Engineer: The target is a CarD family transcriptional regulator from Paenibacillus: MLVSGDRVFHPYHGAGFVKEVEILQIAGTPQEYYNIFILANSLSVYVPTRDSEKTGLRKLSSAEQLEEAQNLFFADSAKLPVGSTERKNMFKNKLQSGTSADLYGILRDILCSKQHETKLTADDKHTMDHIVHVLKSELMMIKDLTPDEAEQLMKDDIERRSATFG

The starting minibinder is: MVSPRIAEKAQEYVEEFNRLEESSDDDDEDLNYELSFYVDPDDTSYLVLKDANDKKPLIIKLEDPSEESLERALEYIRSFVYLYRLLRR

Here is the predicted structure of the unmutated complex.
Amino acid sequence: MLVSGDRVFHPYHGAGFVKEVEILQIAGTPQEYYNIFILANSLSVYVPTRDSEKTGLRKLSSAEQLEEAQNLFFADSAKLPVGSTERKNMFKNKLQSGTSADLYGILRDILCSKQHETKLTADDKHTMDHIVHVLKSELMMIKDLTPDEAEQLMKDDIERRSATFG
Amino acid sequence: MVSPRIAEKAQEYVEEFNRLEESSDDDDEDLNYELSFYVDPDDTSYLVLKDANDKKPLIIKLEDPSEESLERALEYIRSFVYLYRLLRR
Repeated sequence: MLVSGDRVFHPYHGAGFVKEVEILQIAGTPQEYYNIFILANSLSVYVPTRDSEKTGLRKLSSAEQLEEAQNLFFADSAKLPVGSTERKNMFKNKLQSGTSADLYGILRDILCSKQHETKLTADDKHTMDHIVHVLKSELMMIKDLTPDEAEQLMKDDIERRSATFG
Repeated sequence: MVSPRIAEKAQEYVEEFNRLEESSDDDDEDLNYELSFYVDPDDTSYLVLKDANDKKPLIIKLEDPSEESLERALEYIRSFVYLYRLLRR
């Protein structure tokens, strides 16, 4: 159970914090929601409290967890599924896990796909761009960075990874 | 209290979104979205995005709605719909 002030990450919305827990009846029967302020777009978004962990909503990563995920980013890449439907399902499952490690793993494998002769689609690029966007927002909160600083760190890491065999 | 001008703008955006969604029903997967603008009795404004099953709506609170905050929320909603459709199989 998350509480007001908790720093959080949602794989679809990005990093933010819980403003409060509210009961709303806007979308049907009364239901309990987290009111989450999403840092990247400055919007208040309601996320149901029931089964929120199954959609990947979690507390913000620790600095240690982020470091471990970044180490995975530079580990040897894996071949992505050749079929686009299977690949999308894998991305959905990894996003729903919500961990920084899984998201960095997807990013790594997309960036390194040519090493495995895997052809990617425009949809795969959109998924990659989304993952970069939400990881950047988590970096911003963990390291107390400006958007420009987080953007530069992500660009530097991506360039370094792209230049690395494995 | 939301101004009549901002409420009218919000409704225009909602109608345009829904018109475009309606025109694409046959070309996409079975999931279609409907957007609505709602003001509660306490004068708090919301944008509510529902799918056909109405099971996991996206609800955005507009605490002090302006043309800028409406546009920011609509841009986010379009991005969310695109991503969700991309990955929902």

Analyst: Every structure and effect here is predicted, and none rests on measurement.

Engineer: For the first step, does I59M/E63R push the binder's affinity up or down?

Analyst: Neither, in the prediction, so the starting design remains the template, our best so far. On strand 3, M59 keeps isoleucine's contacts with target Y33 and Y46 and adds I26. Loop residue 63 trades a salt bridge with target K19 for like-charge proximity, perhaps offset by new bridges from binder K61 to target E20 and E22.

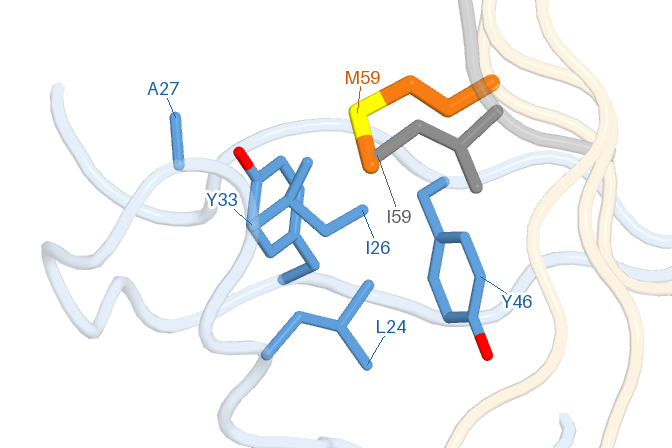
I59M near target I26, Y33 and Y46, with the old side chain gray, the new one orange and target residues blue. Only one of the repeated predictions is pictured each time, with dashes for its possible hydrogen bonds; only those that persist from model to model count as bonds in the text.

Engineer: If we swap in K61Y/L87M, does the binder hold on any differently?

Analyst: Not really, as modelled, so the template stands. Y61 preserves the backbone hydrogen bond to target S44, which needs no particular side chain. On helix 2, M87 leaves target Y12, keeps L95 and reaches K92 and T127.

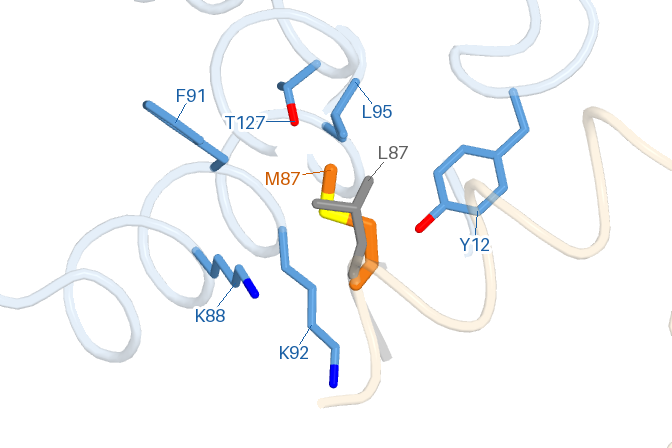
L87M with target Y12, K92, L95 and T127.

Engineer: Suppose the template acquires L58Q/E63A. Which way would binding move?

Analyst: Sharply downward, by prediction, so both are dropped. Strand 3's L58 grazes target H13 and V45, while glutamine hydrogen-bonds to H13. A63 loses the bridge to target K19. Since E63R was tolerated, I suspect the polar residue at 58, though neither replacement is isolated.

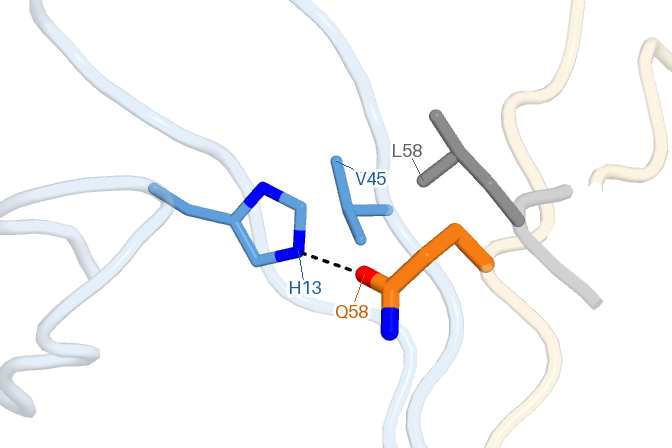
L58Q with target H13 and V45.

Engineer: What is the expected affinity change for R72S/L86R?

Analyst: A decrease, so neither stays. Both sit on helix 2. Serine loses arginine's hydrogen bond to the backbone of target N41, probably because it is too short. R86 forms a salt bridge with target D123 but gives up leucine's contact with H126. Either loss could matter.

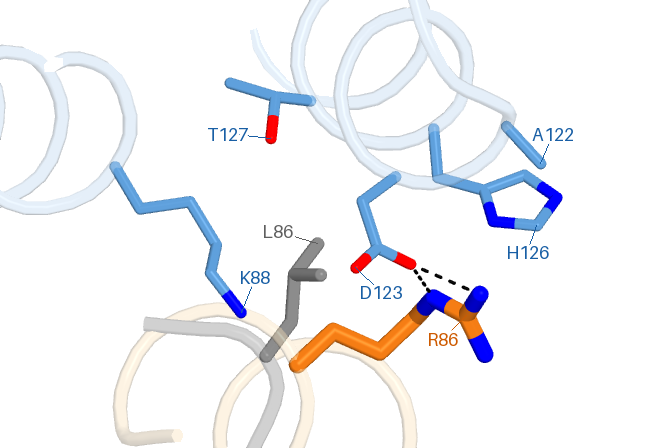
L86R with target D123 and H126.

Engineer: Can K50E/R88N be regarded as beneficial for engaging the target?

Analyst: Yes, it is predicted to help, and both enter the template. Near the end of helix 2, R88 only brushed target K92, whereas N88 hydrogen-bonds to it, plausibly also relieving charge repulsion. On strand 2, E50 gives up lysine's contact with target A27, while binder K61 gains a bridge to target E22. The credit can't be divided.

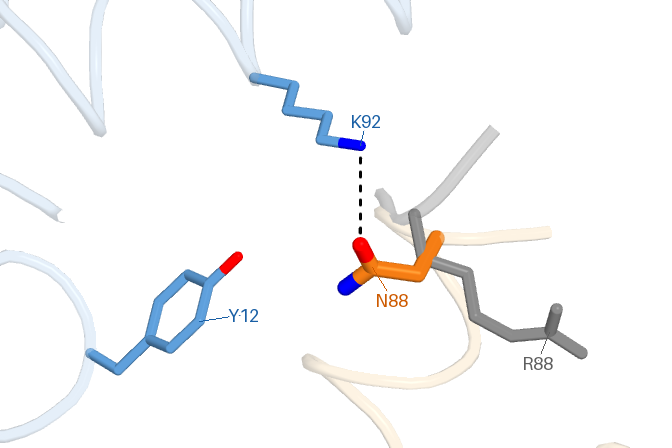
R88N with target Y12 and K92.

Engineer: Any binding penalty from R72Y/Y76D?

Analyst: Yes, a predicted penalty, so we keep the template. Y72 loses the hydrogen bonds to the backbone of target N41 and S42. A helical turn along, D76 hydrogen-bonds to target H13 and N41 and still touches L43, but lacks tyrosine's broad packing. A charge may be costly on this partly hydrophobic patch.

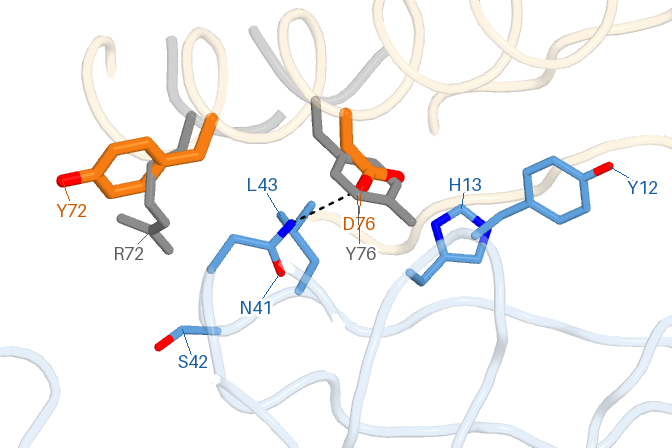
R72Y/Y76D with target H13, N41, S42 and L43.

Engineer: In your opinion, does A73T/F80L raise or lower affinity?

Analyst: Neither, the prediction suggests, and we pass on both. On helix 2, T73 meets target L43 more fully than alanine, while L80 keeps target Y12 but loses H13. Binder R72 also loses its hydrogen bonds to the target backbone, so these may not be indispensable.

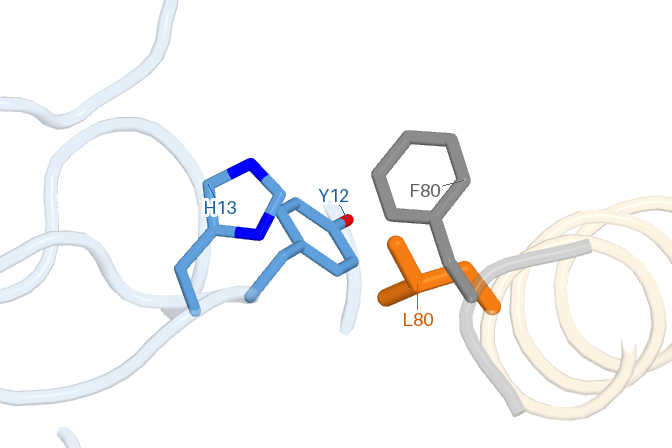
F80L with target Y12 and H13.

Engineer: Does the Y76M/L86Y variant grip the target any differently?

Analyst: Yes, it is predicted to hold on better, and becomes the template. M76 forfeits the hydrogen bond to target H13 but nestles against H13, N41 and L43, and now I38 and V45 too. A flexible, nonpolar chain probably fits this patch better than a rigid ring. Y86 keeps target D123 and adds K88, so it may contribute.

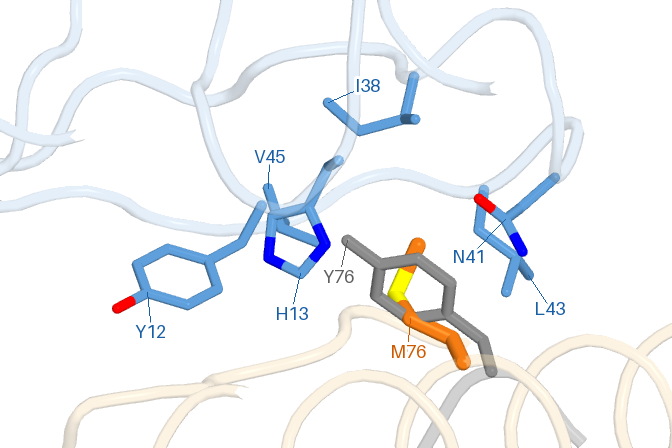
Y76M with target H13, I38, N41, L43 and V45.

Engineer: If the template takes on N32R/L58D, where does binding go?

Analyst: Downward, most likely, so both are discarded. Loop position 32 has no lasting contact with the target before or after. D58 loses leucine's light touch on target H13 and V45. As with glutamine, a polar group may be ill suited to this spot.

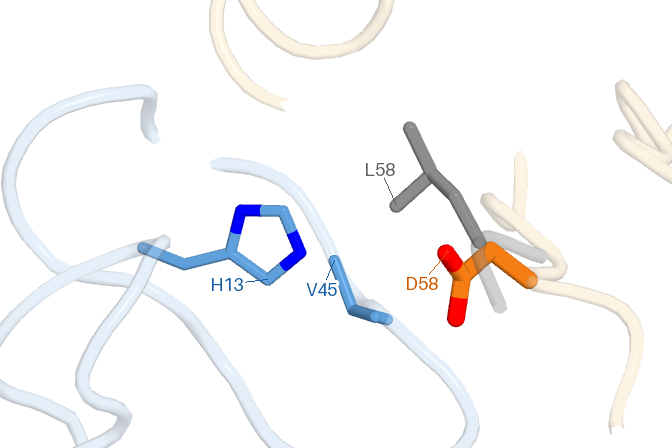
L58D with target H13 and V45.

Engineer: What affinity change is expected for N32R/S79R?

Analyst: None to speak of, and the template stays. On helix 2, R79 reaches target H133, where serine engaged nothing, without evident benefit. R32 again stays clear of the target, and its apparent harmlessness points to L58D in the previous step.

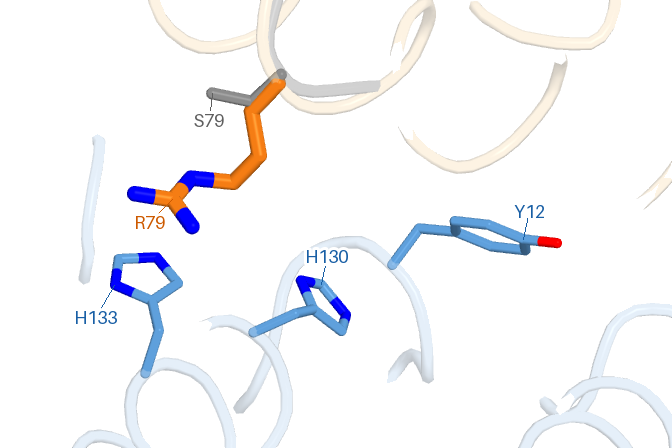
S79R with target Y12, H130 and H133.

Engineer: Would you count I59F/K61R as beneficial?

Analyst: No, it is predicted to be detrimental and is set aside. F59 still meets target I26, Y33 and Y46. R61 keeps lysine's bridge to target E22 and its hydrogen bonds, but no longer rests against S44. Elsewhere, some contacts come and others go. These shifts don't clearly explain the drop, though extra bulk might crowd the paired strands.

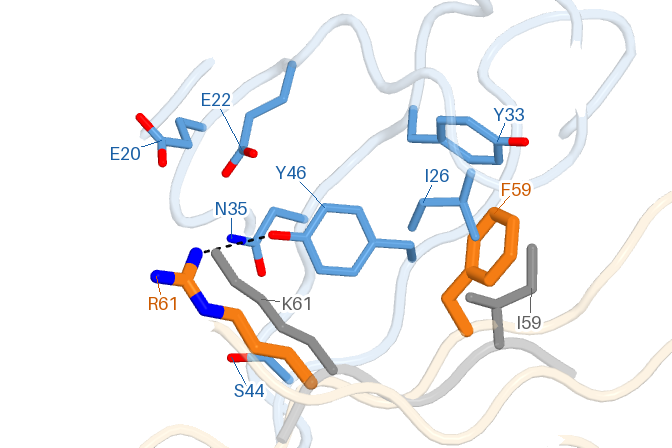
I59F/K61R with target E22, I26, Y33, S44 and Y46.

Engineer: Does A7R/N32R carry a binding penalty?

Analyst: None is predicted, and no bonus either, so neither is kept. Position 7 on helix 1 and position 32 in its loop stay away from the target before and after, leaving the arginines without a partner there.

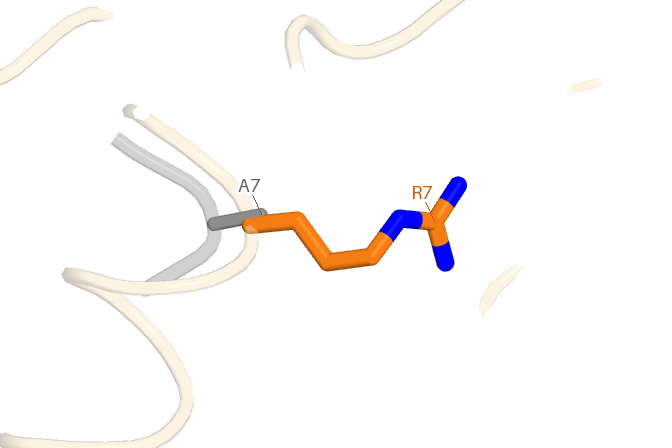
A7R, with no target residue close enough to draw.

Engineer: Does Y82R/Y86L send affinity up or down?

Analyst: Neither way, as computed, so the template keeps both tyrosines. On helix 2, R82 retains target H126 but loses the hydrogen bond to D123. L86 lies against target D123 and H126, with a backbone hydrogen bond to K88. Leucine's easy return hints that M76 drove the earlier gain, although Y82R clouds the comparison.

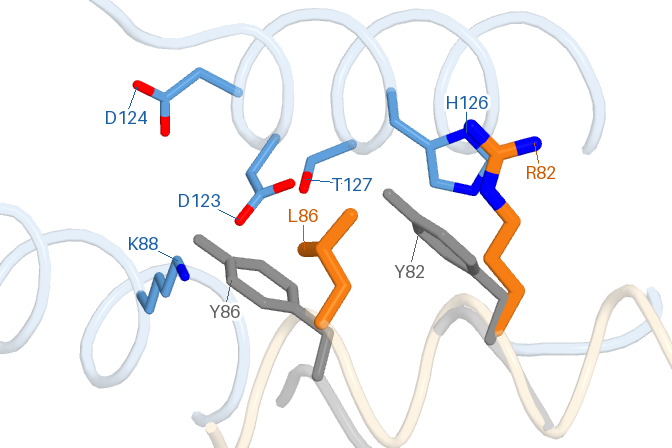
Y82R/Y86L with target K88, D123 and H126.

Engineer: With K56P/L62H swapped in, does the hold change?

Analyst: Yes, the modelled hold weakens, and we drop the pair. Loop residue K56 lay against target I26 and A27, contacts that proline loses. Position 62 on strand 3 only skims target L43 either way. Proline might also distort the approach to that strand, or histidine disturb the binder's own packing.

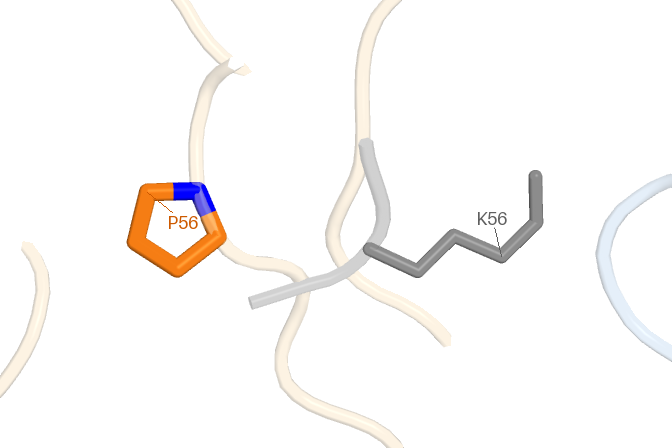
K56P, with the old binder laid onto the new pose and no target residue close enough to draw.

Engineer: Imagine the template with V48T/L83T. Which way does binding shift?

Analyst: Probably nowhere, so the template is unchanged. On strand 2, T48 has a fainter contact with target I26 than valine. On helix 2, T83 still meets target Y12 and H130, perhaps because its methyl group preserves enough nonpolar surface.

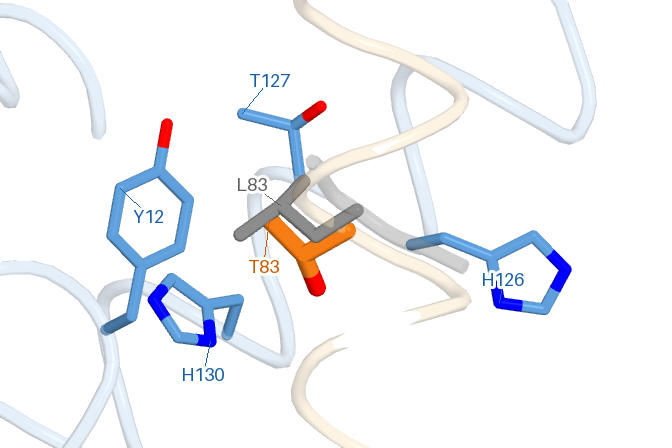
L83T with target Y12 and H130.

Engineer: And the expected affinity change for L58F/F80Y?

Analyst: Essentially none, so neither is adopted. F58 presses more fully against target H13 and V45 than leucine, and Y80 keeps phenylalanine's contacts with target Y12 and H13. Tolerance of phenylalanine fits the idea that position 58 needs hydrophobic character, while added bulk buys little.

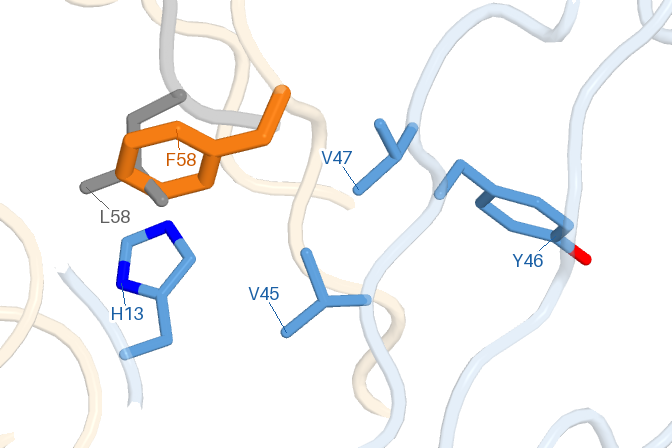
L58F with target H13 and V45.

Engineer: Which design comes out best overall?

Analyst: The template carrying K50E/Y76M/L86Y/R88N, predicted to be far better than the start, with a confidently modelled interface: MVSPRIAEKAQEYVEEFNRLEESSDDDDEDLNYELSFYVDPDDTSYLVLEDANDKKPLIIKLEDPSEESLERALEMIRSFVYLYRYLNR

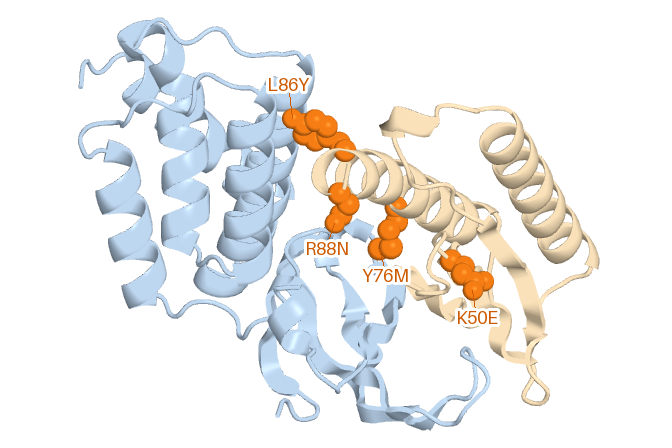
The final complex, with the target pale blue, the binder pale orange and side chains that differ from the start as orange spheres.

Engineer: What does this target want from a binder?

Analyst: The predictions favor a paired strand and a helix alongside it. Binder I59 and K61 pair through their backbones with target Y46 and S44. Isoleucine or methionine suits 59, beside target I26 and Y33, and lysine at 61 reaches target E22. Binder Y46, V48 and K56 also cover target I26, and position 58 does best when hydrophobic.

On helix 2, they favor arginine at 72, reaching the backbone of target N41 and S42, and methionine at 76, against target H13, I38, L43 and V45. Largely nonpolar side chains at 80, 83, 84 and 87 surround target Y12. Tyrosines at 82 and 86 suit the area around target D123, and neutral, polar N88 complements target K92.

They disfavor polar residues at 58, aspartate at 76, replacing R72, and the pairs I59F/K61R and K56P/L62H. Arginines away from the interface add nothing. Because replacements came in pairs, each single-position preference remains an inference.